Designing a minibinder for a KEOPS complex Pcc1-like subunit

The surface covered by the starting binder lay mostly near the target's N-terminus, where a short helix bearing histidine, proline and arginines led into an acidic loop with an exposed leucine. The target was the Pcc1-like subunit of the KEOPS complex from Haloferacaceae, and the binder was a helical protein of 93 residues. All structures and effects on binding were computed by a predictive model, and none was measured.

Target sequence: MYLSHPVRRMRDDPLDDEVAELRVEPADDDARAALETRVESLGGSLERELRFGGVVVSLAESAVTDLCELDGIERIETVDTLGY

Starting binder: MKFKSEDELRRFFIKKFDKVFDELEKRKGIEFDDDDEELFLKYEDEIREIIKKIFSDFSEFFKEFLKRGNSKKNERFRKRIRIFRLFIRILLR

In silico complex, binder last:
């Protein structure tokens, strides 16, 4: 699983009351379903779907550790604020 | 650049360094932990270049941060961000 540097910082040292917007790439449809369920259970939102099976989610930085514990996730990174 | 509280200043600082280290890792194809002093020193010149590109007023920002340095919240922030001492070296060089 690849985690970008900001995601690793959020996993290890989250800022209280900050929201993360993350691009997540599940390996398959089962992992994607688990991802969507976990994001909802953590109080986050599914913001949009990306081409090739990725999704953009938003959730508290304090919840990022739980997100990183999911099986079947290939990549988690922050959304590029300059481009999109 | 105006900050209403020390907490707002620290959050801004942390978010800027998220972007600096994200950029460094993308350029070099490495995983960089922010408490890895050897990697920080190895790439010190490139980190300085990235800071100049992303955070052009870093010197003035950091001077303002140091002026507020006696609070307990600033001390906890420095303990949590081990690279803080290394950034002092970048500014003083």

Target residues are labelled as such below, and all others belong to the binder. Helix 1 supplied most of the starting interface, with salt bridges from Arg11 to target Glu18, Lys15 to target Glu61, Asp18 to target Arg9, and Glu25 to target Arg8. Each trial was made on the running best, initially the starting design, and only improvements were carried forward.

1. Ile14Val/Lys19Leu/Glu31Pro left predicted binding essentially unchanged. In helix 1, the smaller Val14 still rested against target Arg9 and Leu15, while Leu19 grazed target Leu82, where lysine had made no lasting contact. Proline at loop position 31 loosened the contact with target Arg8, but Arg76 gained a salt bridge to target Asp13, so gains and losses may have cancelled.

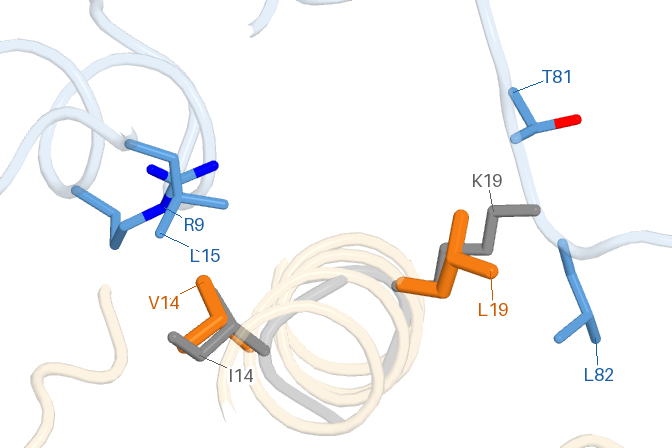
Ile14Val and Lys19Leu are shown with old side chains in gray, new ones in orange, and target Arg9, Leu15, Thr81 and Leu82 in blue. Here and below, any dashes link polar atoms that lie close in one sampled model; some don't hold up in repeat predictions, and the text doesn't count them.

2. With Phe21Tyr/Arg80Val, predicted binding was again about the same. Either aromatic ring at position 21 of helix 1 lay against target His5. Val80 in helix 4 gave up the salt bridge to target Asp13, and the Phe32 backbone lost its hydrogen bond to target Arg8, suggesting that neither link was essential here.

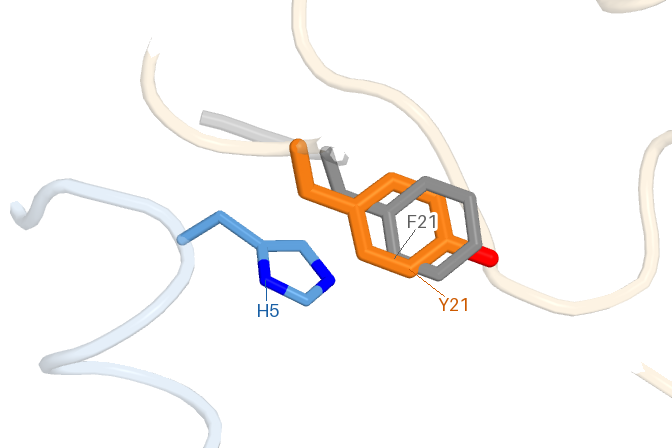
Phe21Tyr is shown beside target His5.

3. Lys63Leu/Gly69Lys/Asn74Phe made no appreciable difference to predicted binding. Positions 63 and 69 in helix 3 and loop position 74 had no persistent contact with the target before or after, which probably explains the tolerance.

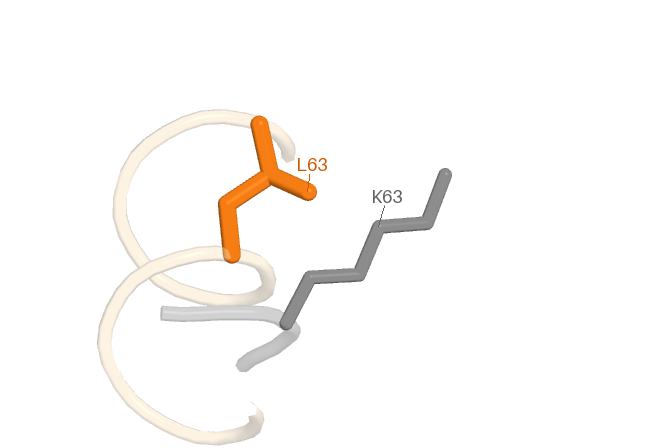
Lys63Leu is shown, with no target residue near enough to draw.

4. Predicted binding held level with Asp57Gly/Arg80Tyr. Loop position 57 stayed out of the interface. The neutral Tyr80 exchanged arginine's salt bridge with target Asp13 for glancing contact with target Arg9 and Asp13. Arg76 took over the charge pairing, perhaps compensating.

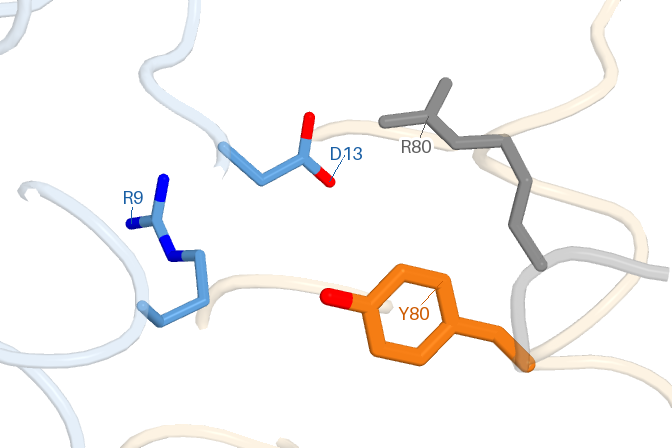
Arg80Tyr appears near target Arg9 and Asp13, with the old binder laid onto the new pose.

5. Lys15Arg/Glu25Arg/Phe32Trp greatly reduced predicted binding. The binder could no longer be placed reliably, so only the old contacts offer clues. Lys15 had paired with target Glu61 while lying near target Arg9, and the loop backbone at Phe32 had hydrogen-bonded to target His5 and Arg8. Reversing the charge of Glu25 plausibly turned attraction to target Arg8 into repulsion, although the other edits may have contributed.

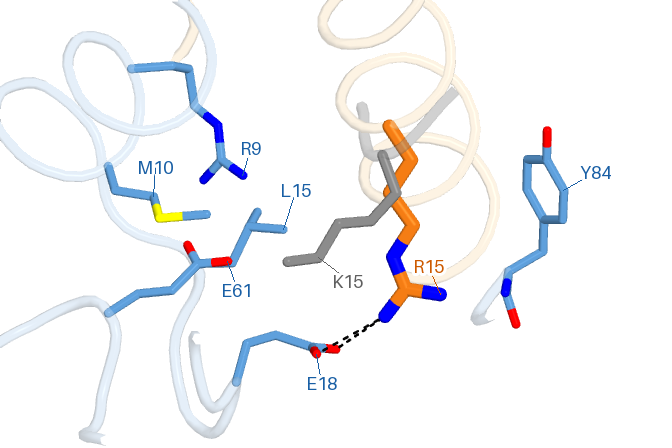
Lys15Arg is shown among target Arg9, Glu18, Glu61 and Tyr84.

6. Arg76Lys/Arg80Tyr greatly improved predicted binding, and this variant became the running best. In helix 4, Arg76 had lacked a stable partner, whereas Lys76 hydrogen-bonded to the backbone of target Asp12 and lay against target Asp13. Tyr80 again traded a salt bridge for light contact, and Glu25 gained hydrogen bonds to target Tyr2 and the backbone of target His5. Lysine's positive amine suits an acidic loop, and Arg80Tyr had brought no gain in trial 4. That points toward Lys76, alone or with Tyr80, but no variant isolated it.

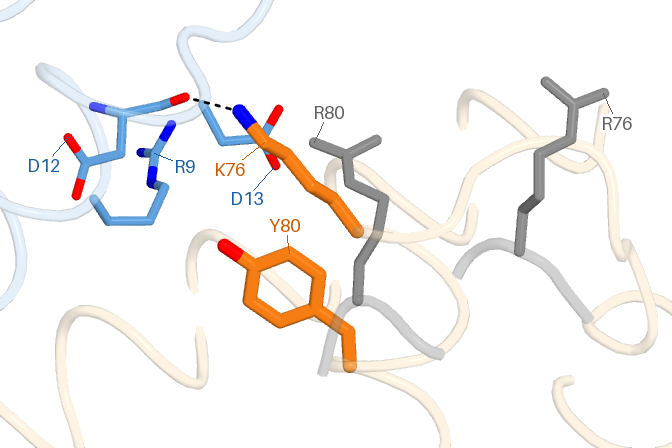
Arg76Lys and Arg80Tyr appear near target Arg9, Asp12 and Asp13, with the old binder laid onto the new pose.

7. After Lys26Arg/Leu86Ile, predicted binding was effectively unchanged. Lys26 in helix 1 had only skimmed target Glu77, Thr78 and Asp80, so little was presumably lost when arginine made no lasting contact. Position 86 in helix 4 remained outside the interface, and a new salt bridge from Lys76 to target Asp13 brought no net benefit.

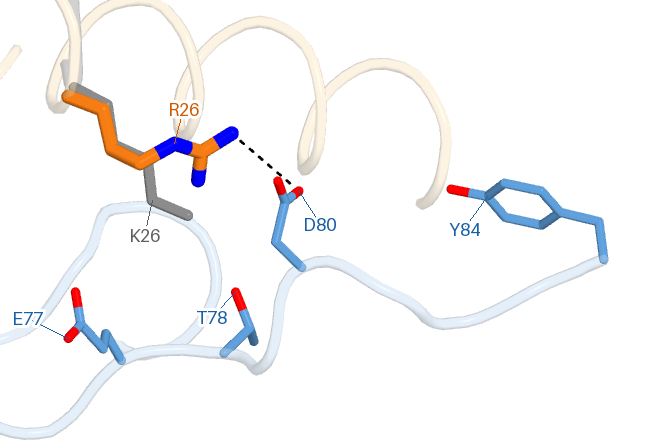
Lys26Arg is shown with target Glu77, Thr78, Asp80 and Tyr84.

8. Arg11Gln/Asp18Ile caused a large reduction in predicted binding, and the binder's placement became uncertain. Arg11 had lain along target Leu15, hydrogen-bonded to the backbone of target Asp16 and paired with target Glu18. Asp18 had sat against target Pro6 and paired with target Arg9. Neutral replacements cannot form these salt bridges, a likely cause of the loss, though each edit's share is unknown.

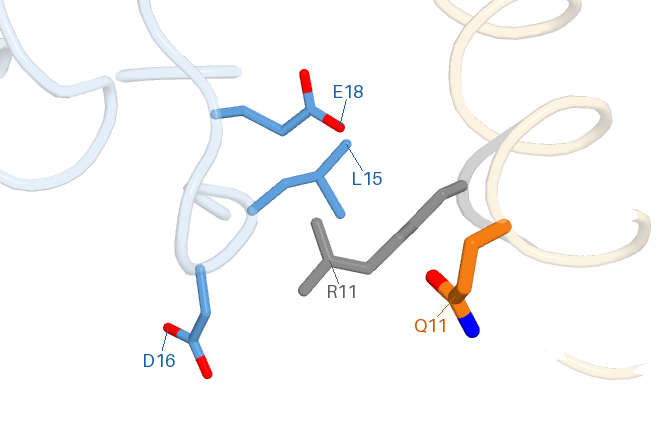
Arg11Gln appears with target Leu15, Asp16 and Glu18, the variant laid onto the earlier design's pose.

9. Ile14Val/Asp22Ala/Glu31Pro reduced predicted binding. Val14 kept its neighbours, and Ala22 in helix 1 still met target Pro6. In the running best, however, Glu31 formed a salt bridge with target Arg8, which proline only brushed; Asp33 paired with that arginine instead. Since Ile14Val and Glu31Pro had been tolerated in trial 1, the cost may reflect either Asp22Ala or the different background.

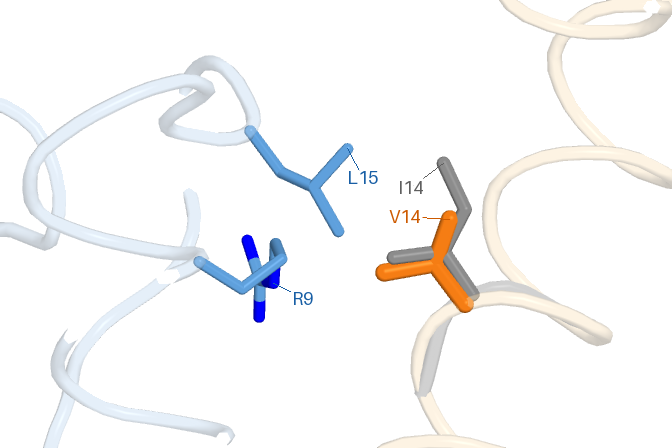
Ile14Val is shown against target Arg9 and Leu15.

10. With Phe40Tyr/Lys53Ile/Asp57Gly, predicted binding was reduced. None of these positions, in helix 2 and the following loop, contacted the target consistently in either form. Elsewhere, Asp34 lost a hydrogen bond to target His5, while Glu23 and Ile54 settled against target Leu82. These indirect shifts do not clearly explain the result.

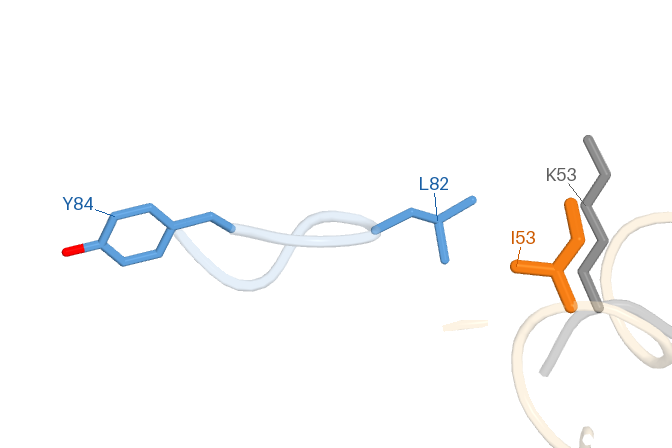
Lys53Ile is shown with target Leu82 and Tyr84.

11. Arg10Tyr/Glu25Val sharply reduced predicted binding. Position 10 in helix 1 lost only a faint contact with target Leu15. Glu25 had held target Tyr2, His5 and Arg8 through hydrogen bonding and charge, whereas the short, nonpolar valine scarcely reached target Tyr2. Glu31 also let go of target Arg8, and Asp34 of target His5, though new contacts formed elsewhere. Removal of the Glu25 carboxylate seems the likelier cause.

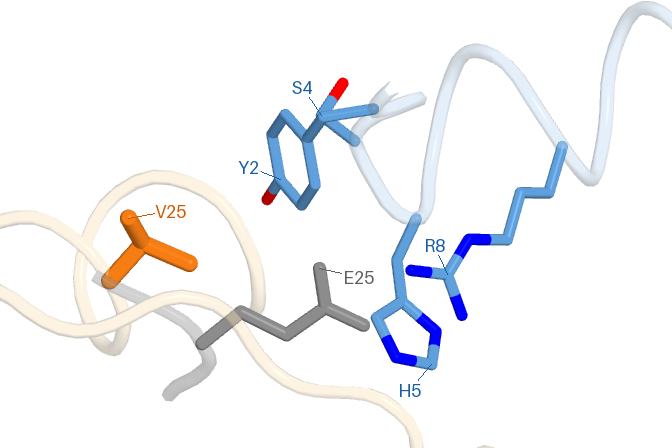
Glu25Val is shown with target Tyr2, Ser4, His5 and Arg8.

12. Lys19Met/Val20Ile/Lys53Ile improved predicted binding, and all three edits entered the running best. Where Lys19 had found no partner, Met19 nestled against target Thr81 and Leu82 near the target's C-terminus. Positions 20 and 53 stayed out of contact. A flexible, nonpolar side chain suits a neighbouring leucine, making Met19 a plausible contributor, but its effect was not separated from the others.

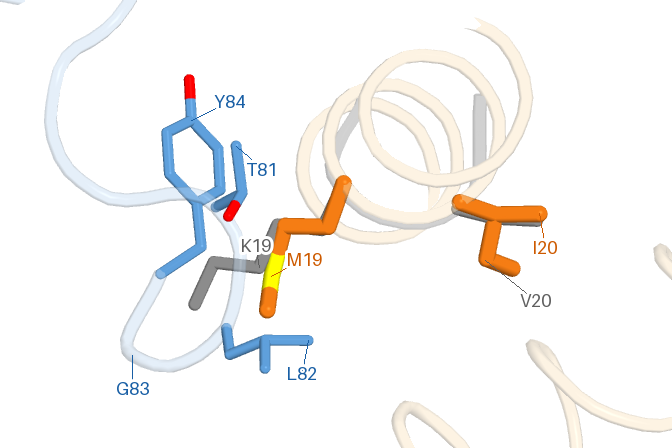
Lys19Met and Val20Ile are shown with target Thr81, Leu82, Gly83 and Tyr84.

13. Met19Leu/Lys79Arg left predicted binding much as it was. Leu19 made only light contact with target Thr81 and Gly83, and position 79 in helix 4 remained unengaged. Methionine's closer fit therefore appeared dispensable. Nonpolar character may be enough at position 19, although leucine had produced no net gain among the edits of trial 1.

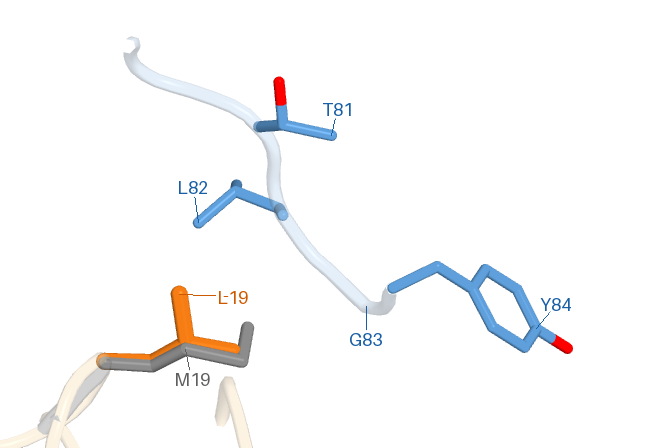
Met19Leu is shown beside target Thr81, Leu82, Gly83 and Tyr84.

14. On making Glu25Gln/Glu31Ala/Ile54Val, predicted binding was greatly reduced. Gln25 hydrogen-bonded to target Tyr2 and Arg8 and the backbone of target Leu3 and His5, but could not keep the salt bridge. Ala31 lost glutamate's contact with target Tyr2, and the shorter Val54 in helix 2 hardly reached target Leu82. Hydrogen bonds may be no substitute for charge at position 25, though the lost packing could also account for the drop.

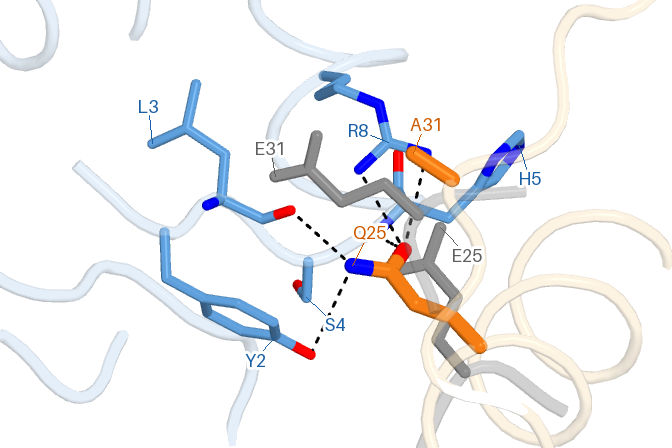
Glu25Gln and Glu31Ala are shown with target Tyr2, Leu3, Ser4, His5 and Arg8.

15. Asp18Glu/Glu31Met/Lys76Glu also reduced predicted binding by a wide margin. Glu18 preserved the contacts with target Pro6 and Arg9, while position 31 shifted from target Tyr2 to target Arg8. Glu76 stayed at the fringe of target Asp13, now with a like charge that may have been repelled. Glu25 exchanged its hydrogen bonds to target Tyr2 and the target His5 backbone for bonding to that histidine's side chain, and Phe32 lost its backbone bond to target Arg8. No single edit could be blamed.

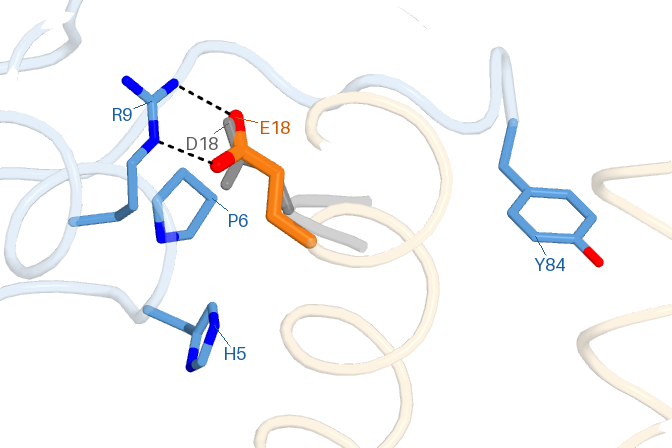
Asp18Glu is shown with target His5, Pro6, Arg9 and Tyr84.

16. Arg11Thr/Glu25Tyr brought a steep reduction in predicted binding. Thr11 merely rested against target Glu18, and Tyr25 against target Tyr2, without their predecessors' salt bridges or hydrogen bonds. Lys15 also lost its pairing with target Glu18. Simple packing, even with a new hydrogen bond from Asp22 to target Thr78, apparently could not replace these charged interactions.

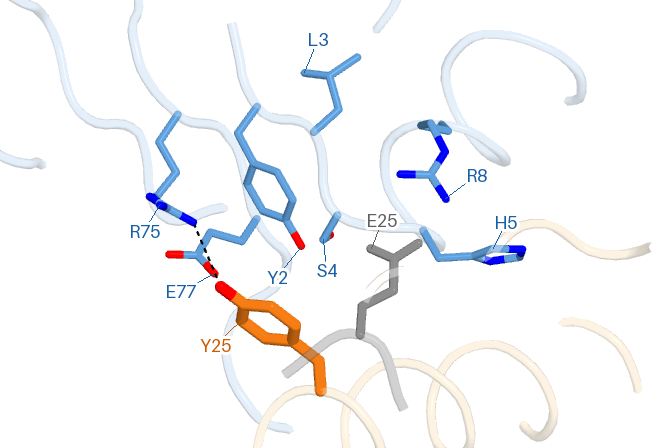
Glu25Tyr is shown with target residues including Tyr2, His5, Arg8 and Arg75.

The overall best design came from trial 12 and carried Lys19Met/Val20Ile/Lys53Ile/Arg76Lys/Arg80Tyr. Its predicted binding was greatly improved over the start, and its interface was modelled with confidence.

Final binder: MKFKSEDELRRFFIKKFDMIFDELEKRKGIEFDDDDEELFLKYEDEIREIIKIIFSDFSEFFKEFLKRGNSKKNEKFRKYIRIFRLFIRILLR

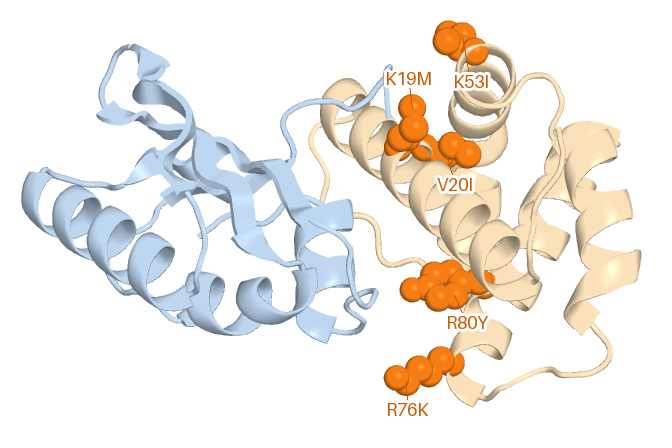
The final complex is shown with the target in pale blue, the binder in pale orange, and side chains that differ from the start as orange spheres.

For this target, the predictions favored a helix with complementary charges along its length: Arg11 and Lys15 facing target Glu18 and Glu61, Asp18 facing target Arg9, and Glu25 engaging target Tyr2, His5 and Arg8. Between them, an aliphatic residue at 14 and an aromatic one at 21 supplied packing. The favored design also set nonpolar residues at 19 and 54 against the target's C-terminal loop, kept Glu31, the Phe32 backbone and Asp34 beside its N-terminal segment, and placed Lys76 and Tyr80 near target Asp13, with the tyrosine hydrogen-bonding to it.

The predictions argued most consistently against removing the charge at 11 or 25, since every variant that did so fared far worse, although always alongside other edits. More tentatively, they disfavored a nonpolar residue at 18, an acid at 76, and trimming the side chains at 22 or 54.